# Designing a minibinder against ATP synthase subunit delta

How does a small protein settle onto a surface that is part oily and part charged? The helices at this site on ATP synthase subunit delta, from a Rhodospirillaceae bacterium, mix leucines and aromatic rings with basic and acidic side chains. A binder has to compensate for the water it displaces from the polar groups.

Target sequence: MAEGAIGISGLAGRYATALFELARDKDEISSTESDLLALGTALESSRDLSRLINSPAIAREQQARAMGVVAEKMSLNTLTKNFLGLLARNRRLFALEQIVRAFTELSTHERGETTVEVVSAMPLSDMQLSDIALQLREAAGRKVIVRSRVDGSLLGGLIVKIGSRMIDNSLSNKLERMKLAMKGIG

Starting binder, 63 residues in two helices: DDFDDDLEALLELAKEWAEFFIEELKSSGDGDSDKTKKLALELFKAFKKKFKREFKKFKFLKK

Predicted complex (target, then binder):
């Protein structure tokens, strides 16, 4: 097995789903999503943070303390801070990035939106991105949030990745799509 | 026909997630801080609430 594309997805999705439901009960979905997105951005931009959560050389207690300092500096809400502590304690910090993605997917689905990633060989202009979003909105029948990424290895086309399997699952094959959405995290 | 299969699939998925969260709760409760134990329990309760809601929808669709 790859070191966990499937396993990390399952574990990450289960944690993300439970956290999402808890945030919903506390009326904190928006603030928790904001916190998780900030963490995701920090992971992409900070080698030190990425090393902190991924290095096998760092003791669990050191990870927990360091993540506590990070959480305070980022002014994360109490739920998010405690969640990071739980992940550290259970040795699951390695899954944080995947948890952020899964939570964001659940949140956009809750709002009736679809997240789409557009990968191109060269940067797209704001006008091009707006046109793509409009076309995708027409095709999807719901609001589309477009994220752009450049991959210089592409031959010059576009790759469009539509983010959520969960969007259509409640309407056909009854529970099979719902099972896939819940299980598609695993 | 498909209804019975779908119900069985939902029950199996609920069992799988219950086993997962029980194991995570055991890991969190092994001499750890009260905050970690409390959150692990809250996540388990949130999982149960999720599946209660899914079973409710399933009953609504049954004719």
């Amino acid at each position: 097995m790859a070191e966990g594309a499937i396993g990390i997805s399952g574990l990450a999705g289960r944690y993300a789903t439970a956290l999402f439901e808890l945030a919903r009960d506390k009326d904190e979905i928006s603030s928790t999503e904001s916190d998780l997105l900030a963490l995701g951005t920090a992971l992409e931009s900070s080698r030190d943070l990425s090393r902190l959560i991924n290095s096998p050389a760092i003791a669990r207690e050191q990870q927990a303390r360091a993540m506590g300092v990070v959480a305070e500096k980022m002014s994360l809400n109490t739920l998010t801070k405690n969640f990071l502590g739980l992940l550290a304690r259970n040795r699951r910090l390695f899954a944080l990035e995947q948890i952020v993605r899964a939570f964001t997917e659940l949140s956009t689905h809750e709002r009736g939106e679809t997240t789409v990633e557009v990968v191109s060989a060269m940067p797209l202009s704001d006008m091009q991105l707006s046109d793509i979003a409009l076309q995708l909105r027409e095709a999807a029948g719901r609001k589309v949030i477009v994220r752009s990424r450049v991959d210089g290895s592409l031959l010059g086309g576009l790759i469009v990745k539509i983010g959520s399997r969960m969007i259509d699952n409640s309407l056909s094959n009854k529970l099979e799509r719902m099972k896939l959405a819940m299980k598609g995290i695993g | 026909d498909d209804f019975d299969d779908d119900l069985e699939a939902l029950l199996e998925l609920a069992k799988e997630w219950a086993e997962f969260f029980i194991e995570e709760l055991k890991s969190s409760g092994d001499g750890d801080s009260d905050k970690t134990k409390k959150l692990a329990l809250e996540l388990f309760k949130a999982f149960k609430k999720k599946f209660k809601r899914e079973f409710k929808k399933f009953k609504f669709l049954k004719k």

All structures and effects on binding described here come from computational prediction, not laboratory measurement.

## Trial 1: F21->Y, K49->L, F51->I

Is this variant predicted to bind more weakly than the starting design, or more strongly? Far more weakly, most likely, and it has no reliable modelled placement, so the starting design stays. Beforehand, F21 lies against target R14 and A18, K49 pairs with target D25, and F51 makes no lasting contact. A buried hydroxyl or a lost salt bridge could be responsible.

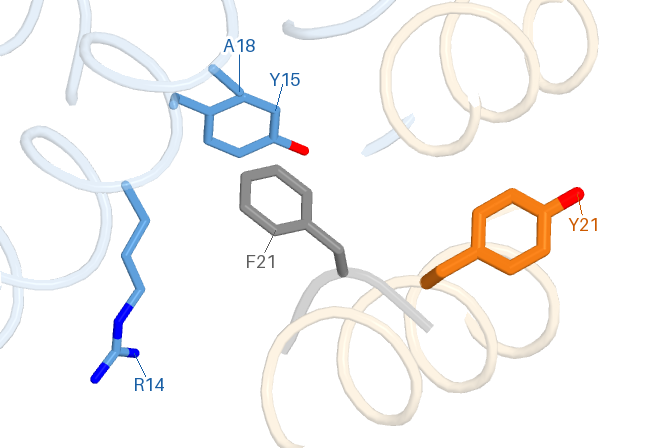
F21->Y overlaid on the earlier pose, with the old side chain gray, the new one orange, and target R14, Y15 and A18 blue. Dashes in these pictures mark polar contacts in a single prediction; the text follows the consensus of the predictions, so the two can differ.

## Trial 2: S27->I, A40->L, K49->R

How does predicted affinity change? It rises sharply, making this the running best. S27 and A40 only graze target N90 and L86, respectively, whereas I27 and L40 rest against them. R49 keeps the salt bridge to target D25. Larger nonpolar side chains plausibly fill gaps, but the binder also shifts, and no mutation can take sole credit.

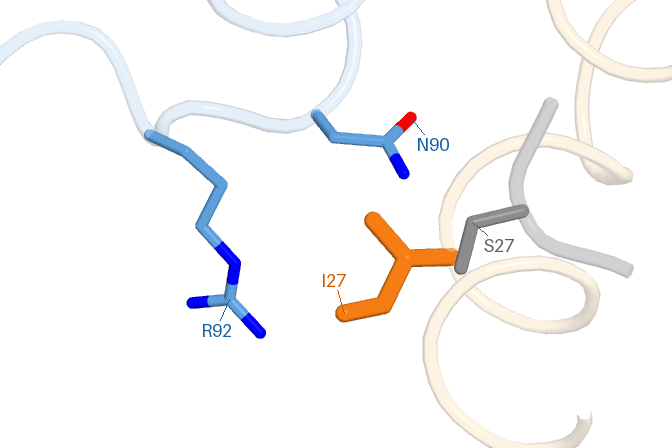
S27->I beside target N90 and R92.

## Trial 3: W17->H

With W17->H, would the complex be more or less stable? Less stable, the prediction says, so W17 stays. Tryptophan spans target I6, R14 and T17, while histidine reaches only R14. The smaller, more polar ring probably buries too little surface, despite new hydrogen bonds elsewhere.

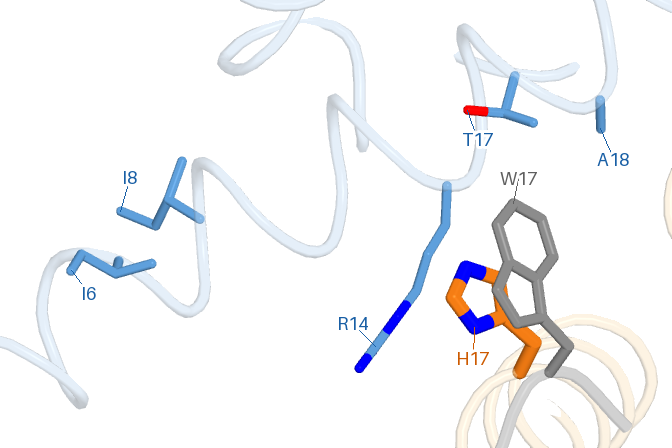
W17->H among target I6, I8, R14, T17 and A18.

## Trial 4: F20->Y, K50->Y

Does this pair affect binding at all? Yes, predicted binding weakens greatly, and both are dropped. In the running best, F20 nestles among target L11, R14 and Y15, and K50 forms a salt bridge with target E21. The variant cannot be placed confidently, leaving both the added hydroxyl at 20 and the lost charge as suspects.

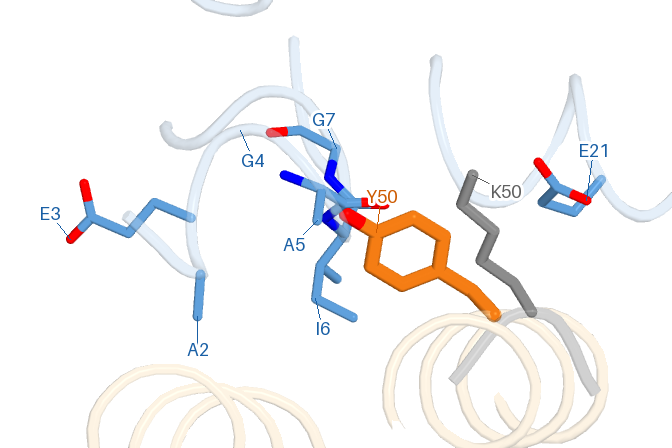
K50->Y overlaid on the earlier pose, near target E21 and A2 through G7.

## Trial 5: E24->Q

Would E24->Q be expected to raise or lower binding? Lower it, most likely, so E24 stays. Glutamate hydrogen-bonds to target Y15 and N90 and forms a salt bridge with target R92. Glutamine keeps much of this network but offers R92 only a hydrogen bond, which suggests that the charge matters.

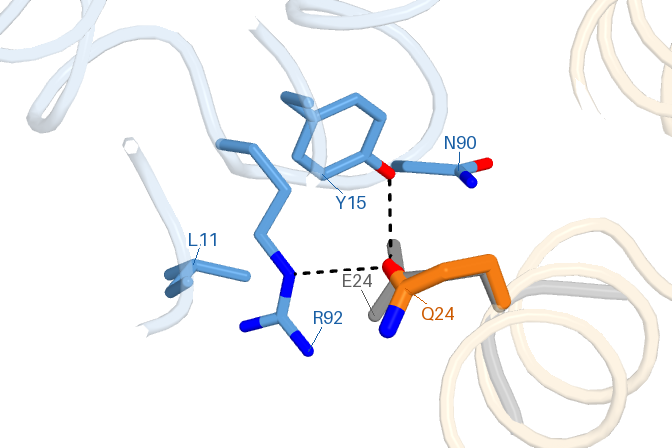
E24->Q with target L11, Y15, N90 and R92.

## Trial 6: E24->A

Suppose alanine goes there instead: what happens to predicted binding? It weakens severely, and the mutation is discarded. No dependable bound structure emerges, but a methyl group can supply neither glutamate's charge nor the side-chain hydrogen bonds that glutamine partly preserves.

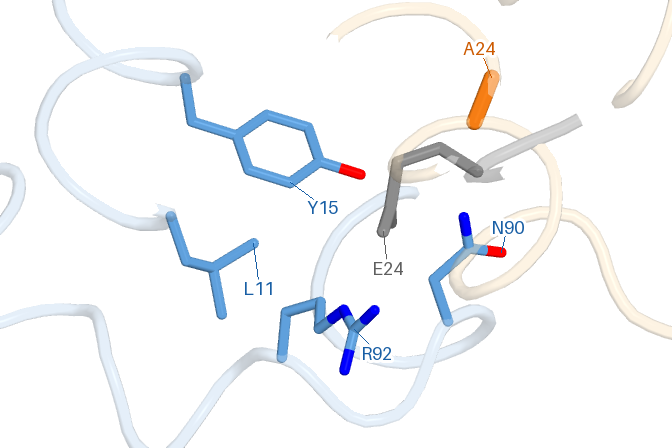
E24->A overlaid on the earlier pose, with target L11, Y15, N90 and R92.

## Trial 7: F20->E

Is the F20->E variant expected to be a weaker or stronger binder? Much weaker, most likely, so F20 stays. The variant's position is uncertain. Although target R14 is nearby, a carboxylate presumably cannot replace a ring lying against that arginine and target L11 and Y15.

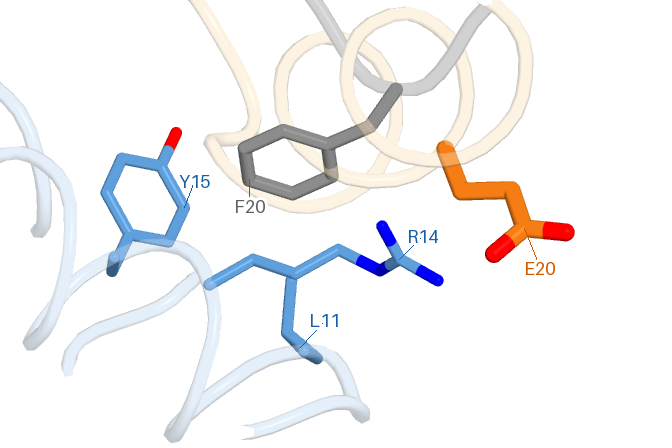
F20->E overlaid on the earlier pose, with target L11, R14 and Y15.

## Trial 8: S28->A

What does S28->A do to predicted affinity? It raises it, giving a new running best. Both residues merely brush target N90, so the contacts do not explain the gain. Alanine's preference for helices may contribute.

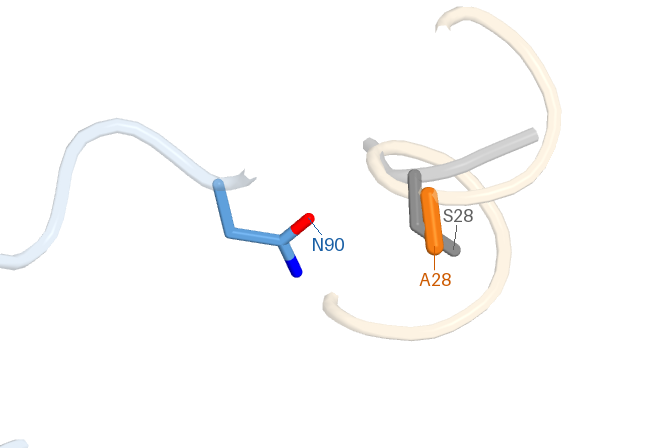
S28->A beside target N90.

## Trial 9: G31->N, S33->D

Would these mutations make the complex more or less stable? More stable, by prediction, and both carry forward. G31 hardly meets target R89, whereas N31 hydrogen-bonds to its backbone and contacts target R60. In the binder's loop, D33 turns serine's simple contact with target R89 into a salt bridge. Either or both may help.

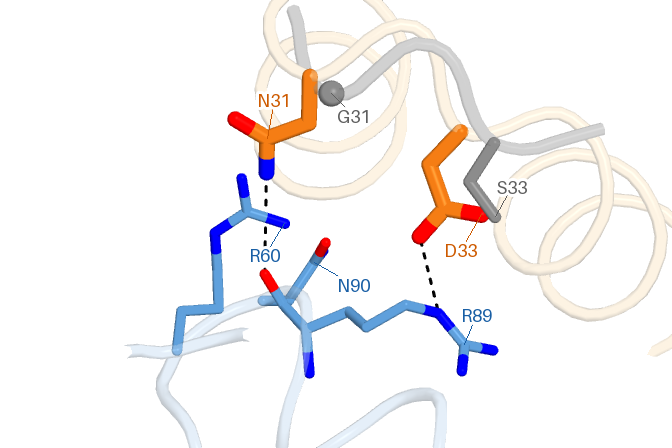
G31->N and S33->D near target R60, R89 and N90, with the old binder overlaid on the new pose.

## Trial 10: F20->D, E23->W, T36->Q

Do these mutations do anything to binding? Yes, they weaken it greatly in the prediction, which finds no trustworthy placement, and none is kept. Beforehand, E23 skims target R92, while T36 contacts target L86 and hydrogen-bonds to target R89. Losing the F20 ring is a likely cause, given trial 7, though the others may contribute.

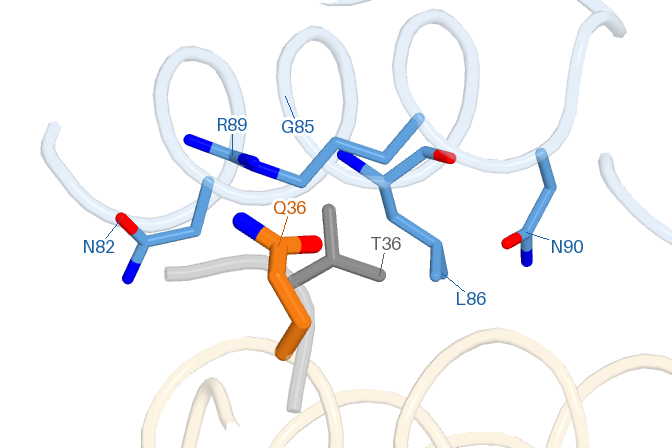
T36->Q among target N82, G85, L86, R89 and N90.

## Trial 11: A9->Q, E16->K, K62->V

Is this set expected to raise or lower binding? Probably neither, and the running best stands. Binder positions 9 and 62 have little or no target contact. K16 loses the salt bridge from E16 to target R14, suggesting that this pairing is dispensable.

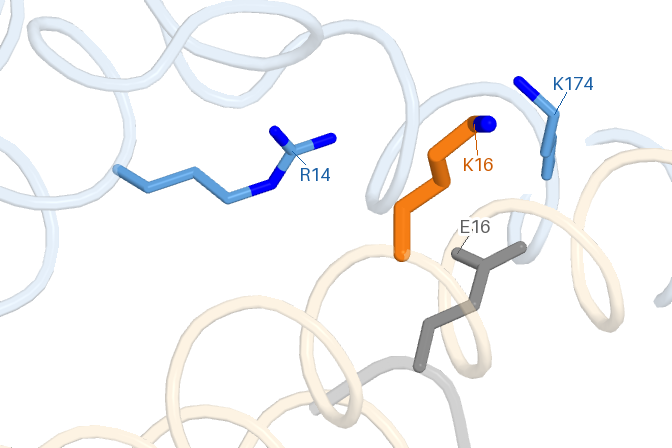
E16->K near target R14 and K174.

## Trial 12: L7->V, F20->V

Suppose both valines are introduced: how does binding fare? It is predicted to weaken greatly, so neither stays. Binder position 7 has no lasting target contact either way. V20 still meets target R14 but loses L11 and Y15, so being nonpolar seems insufficient without phenylalanine's reach.

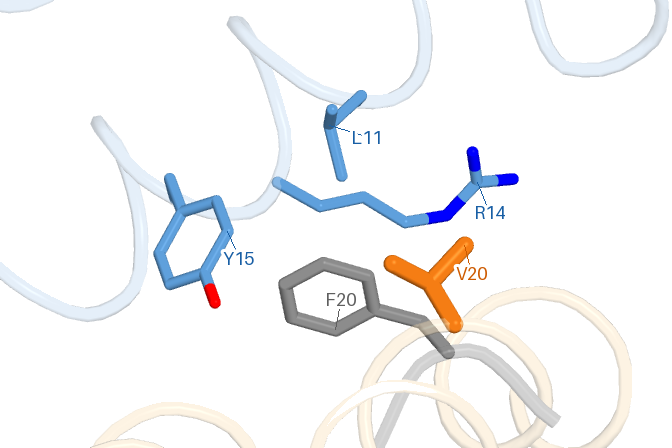
F20->V with target L11, R14 and Y15.

## Trial 13: W17->M, T36->S

Is this variant predicted to bind more weakly or more strongly? More strongly, most likely, and it becomes the running best. M17 keeps tryptophan's contacts with target R14 and T17 and adds A18. S36 gives up threonine's hydrogen bond to target R89 and most contact with target L86. The binder shifts, bringing its F21 against target A18. Flexible methionine may fit better, but neither mutation is tested alone.

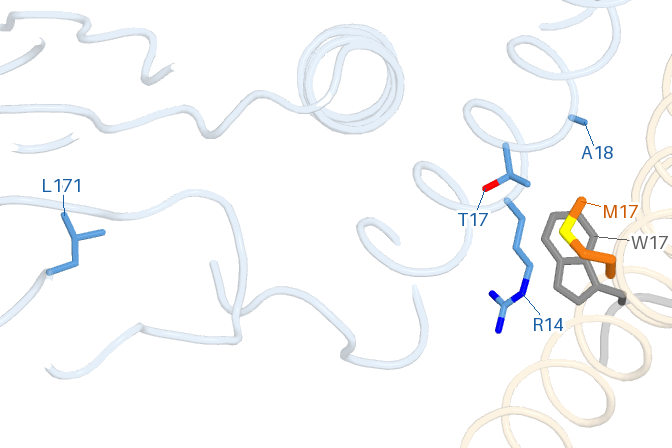
W17->M with target R14, T17, A18 and L171.

## Trial 14: K37->V, E42->Q

How does predicted affinity respond to this pair? It holds steady, and the running best is unchanged. Binder position 37 stays clear of the target, and Q42 lies against target L22 as E42 does, a contact that apparently needs no charge.

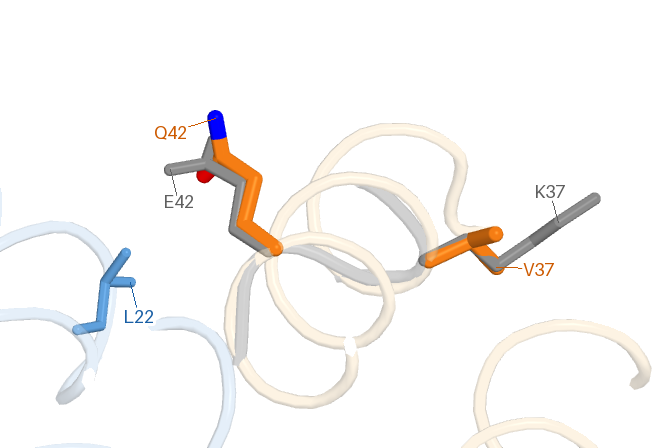
E42->Q and K37->V with target L22, the old binder overlaid on the new pose.

## Trial 15: E42->Q, K56->R

Would this combination leave the complex more or less stable? About equally stable, as modelled, so it is not adopted. Q42 again preserves the contact with target L22, and neither lysine nor arginine at binder position 56 engages the target consistently.

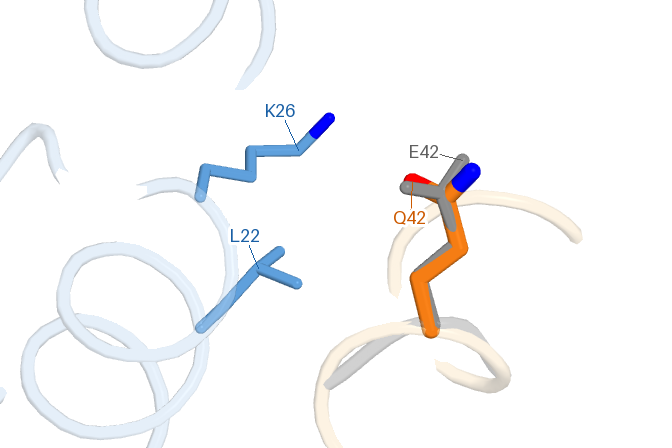
E42->Q beside target L22 and K26.

## Trial 16: M17->F, F60->A

Does this pair alter binding? Not really: the prediction is neutral, and the running best stands. F17 keeps methionine's contacts with target R14 and T17 but loses A18, while binder position 60 remains off the interface. Position 17 seems to accept several large nonpolar side chains.

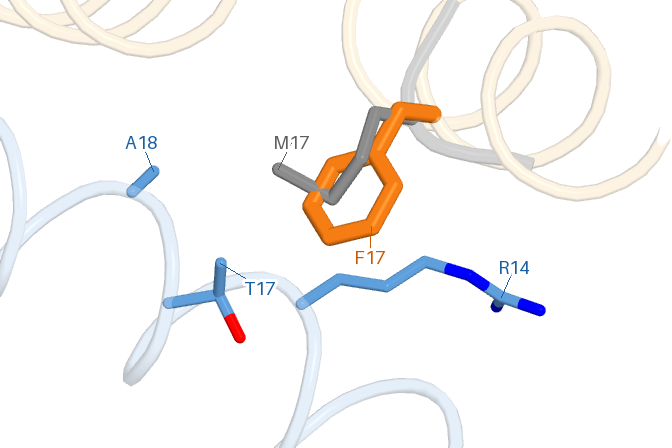
M17->F with target R14, T17 and A18.

## Trial 17: L39->Y, F47->W

Would these larger residues be expected to raise or lower binding? Likely neither, and they are not kept. Y39 retains leucine's contacts with target N82 and L86, adds target L22 and F83, and hydrogen-bonds to the backbone of target L79. W47 meets target T17, whereas F47 grazes target E21. Binder N31 loses its contact with target R60, which may offset these additions.

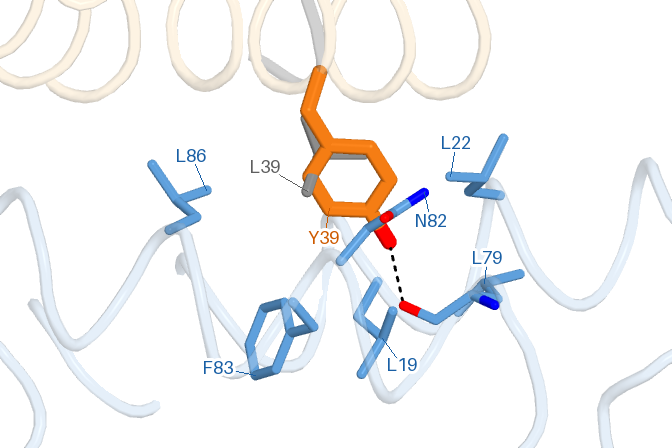
L39->Y among target L19, L22, L79, N82, F83 and L86.

## Trial 18: L39->I, R53->S

Suppose these two go in: what happens to predicted binding? Very little, so the running best stands. I39 meets target N82 and L86 just as leucine does. S53 loses arginine's salt bridge to target E21 but also removes a positive charge near target R24, and these effects may cancel.

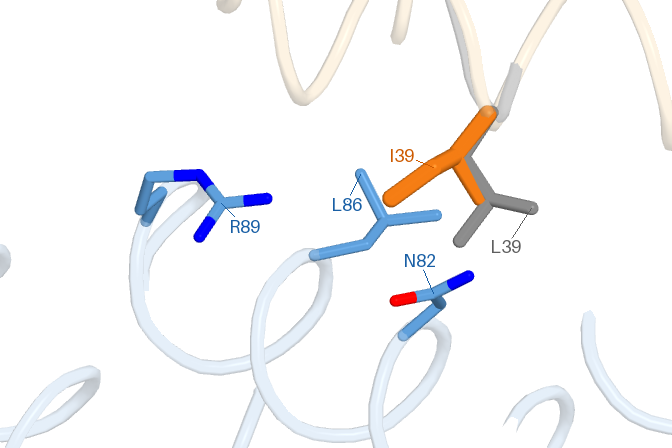
L39->I near target N82, L86 and R89, with the old binder overlaid on the new pose.

## The final design

The best design overall comes from trial 13 and is predicted to bind far better than the start. It carries S27->I, A40->L, K49->R, S28->A, G31->N, S33->D, W17->M and T36->S.

Final sequence: DDFDDDLEALLELAKEMAEFFIEELKIAGDNDDDKSKKLLLELFKAFKRKFKREFKKFKFLKK

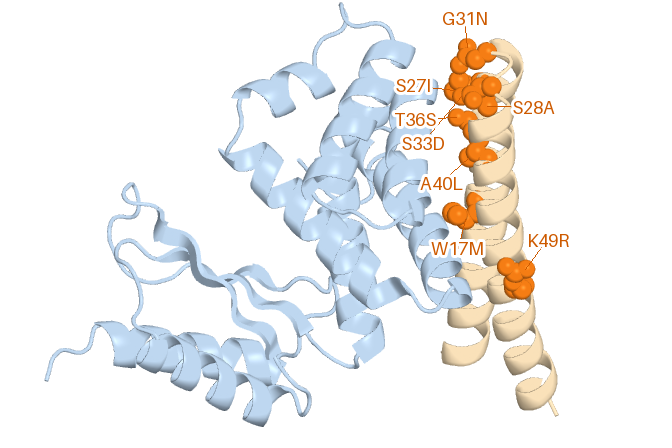
The final complex, with the target pale blue, the binder pale orange, and side chains that differ from the start as orange spheres.

## What this target wants from a binder

The predictions most clearly favor phenylalanine at binder position 20, against target L11, R14 and Y15, and glutamate at 24, linking target Y15, N90 and R92. Every variant replacing either fares worse. At binder position 17 they favor a large nonpolar side chain over histidine, and at 28, alanine over serine.

Grouped mutations lend support to nonpolar I27 and L40 against target N90 and L86, and to polar N31 and acidic D33 near target R60 and R89. Binder positions 16, 39, 42 and 53 appear tolerant. The predictions argue against shrinking or charging the side chain at 20, removing the charge at 24, or assuming that extra contacts always help.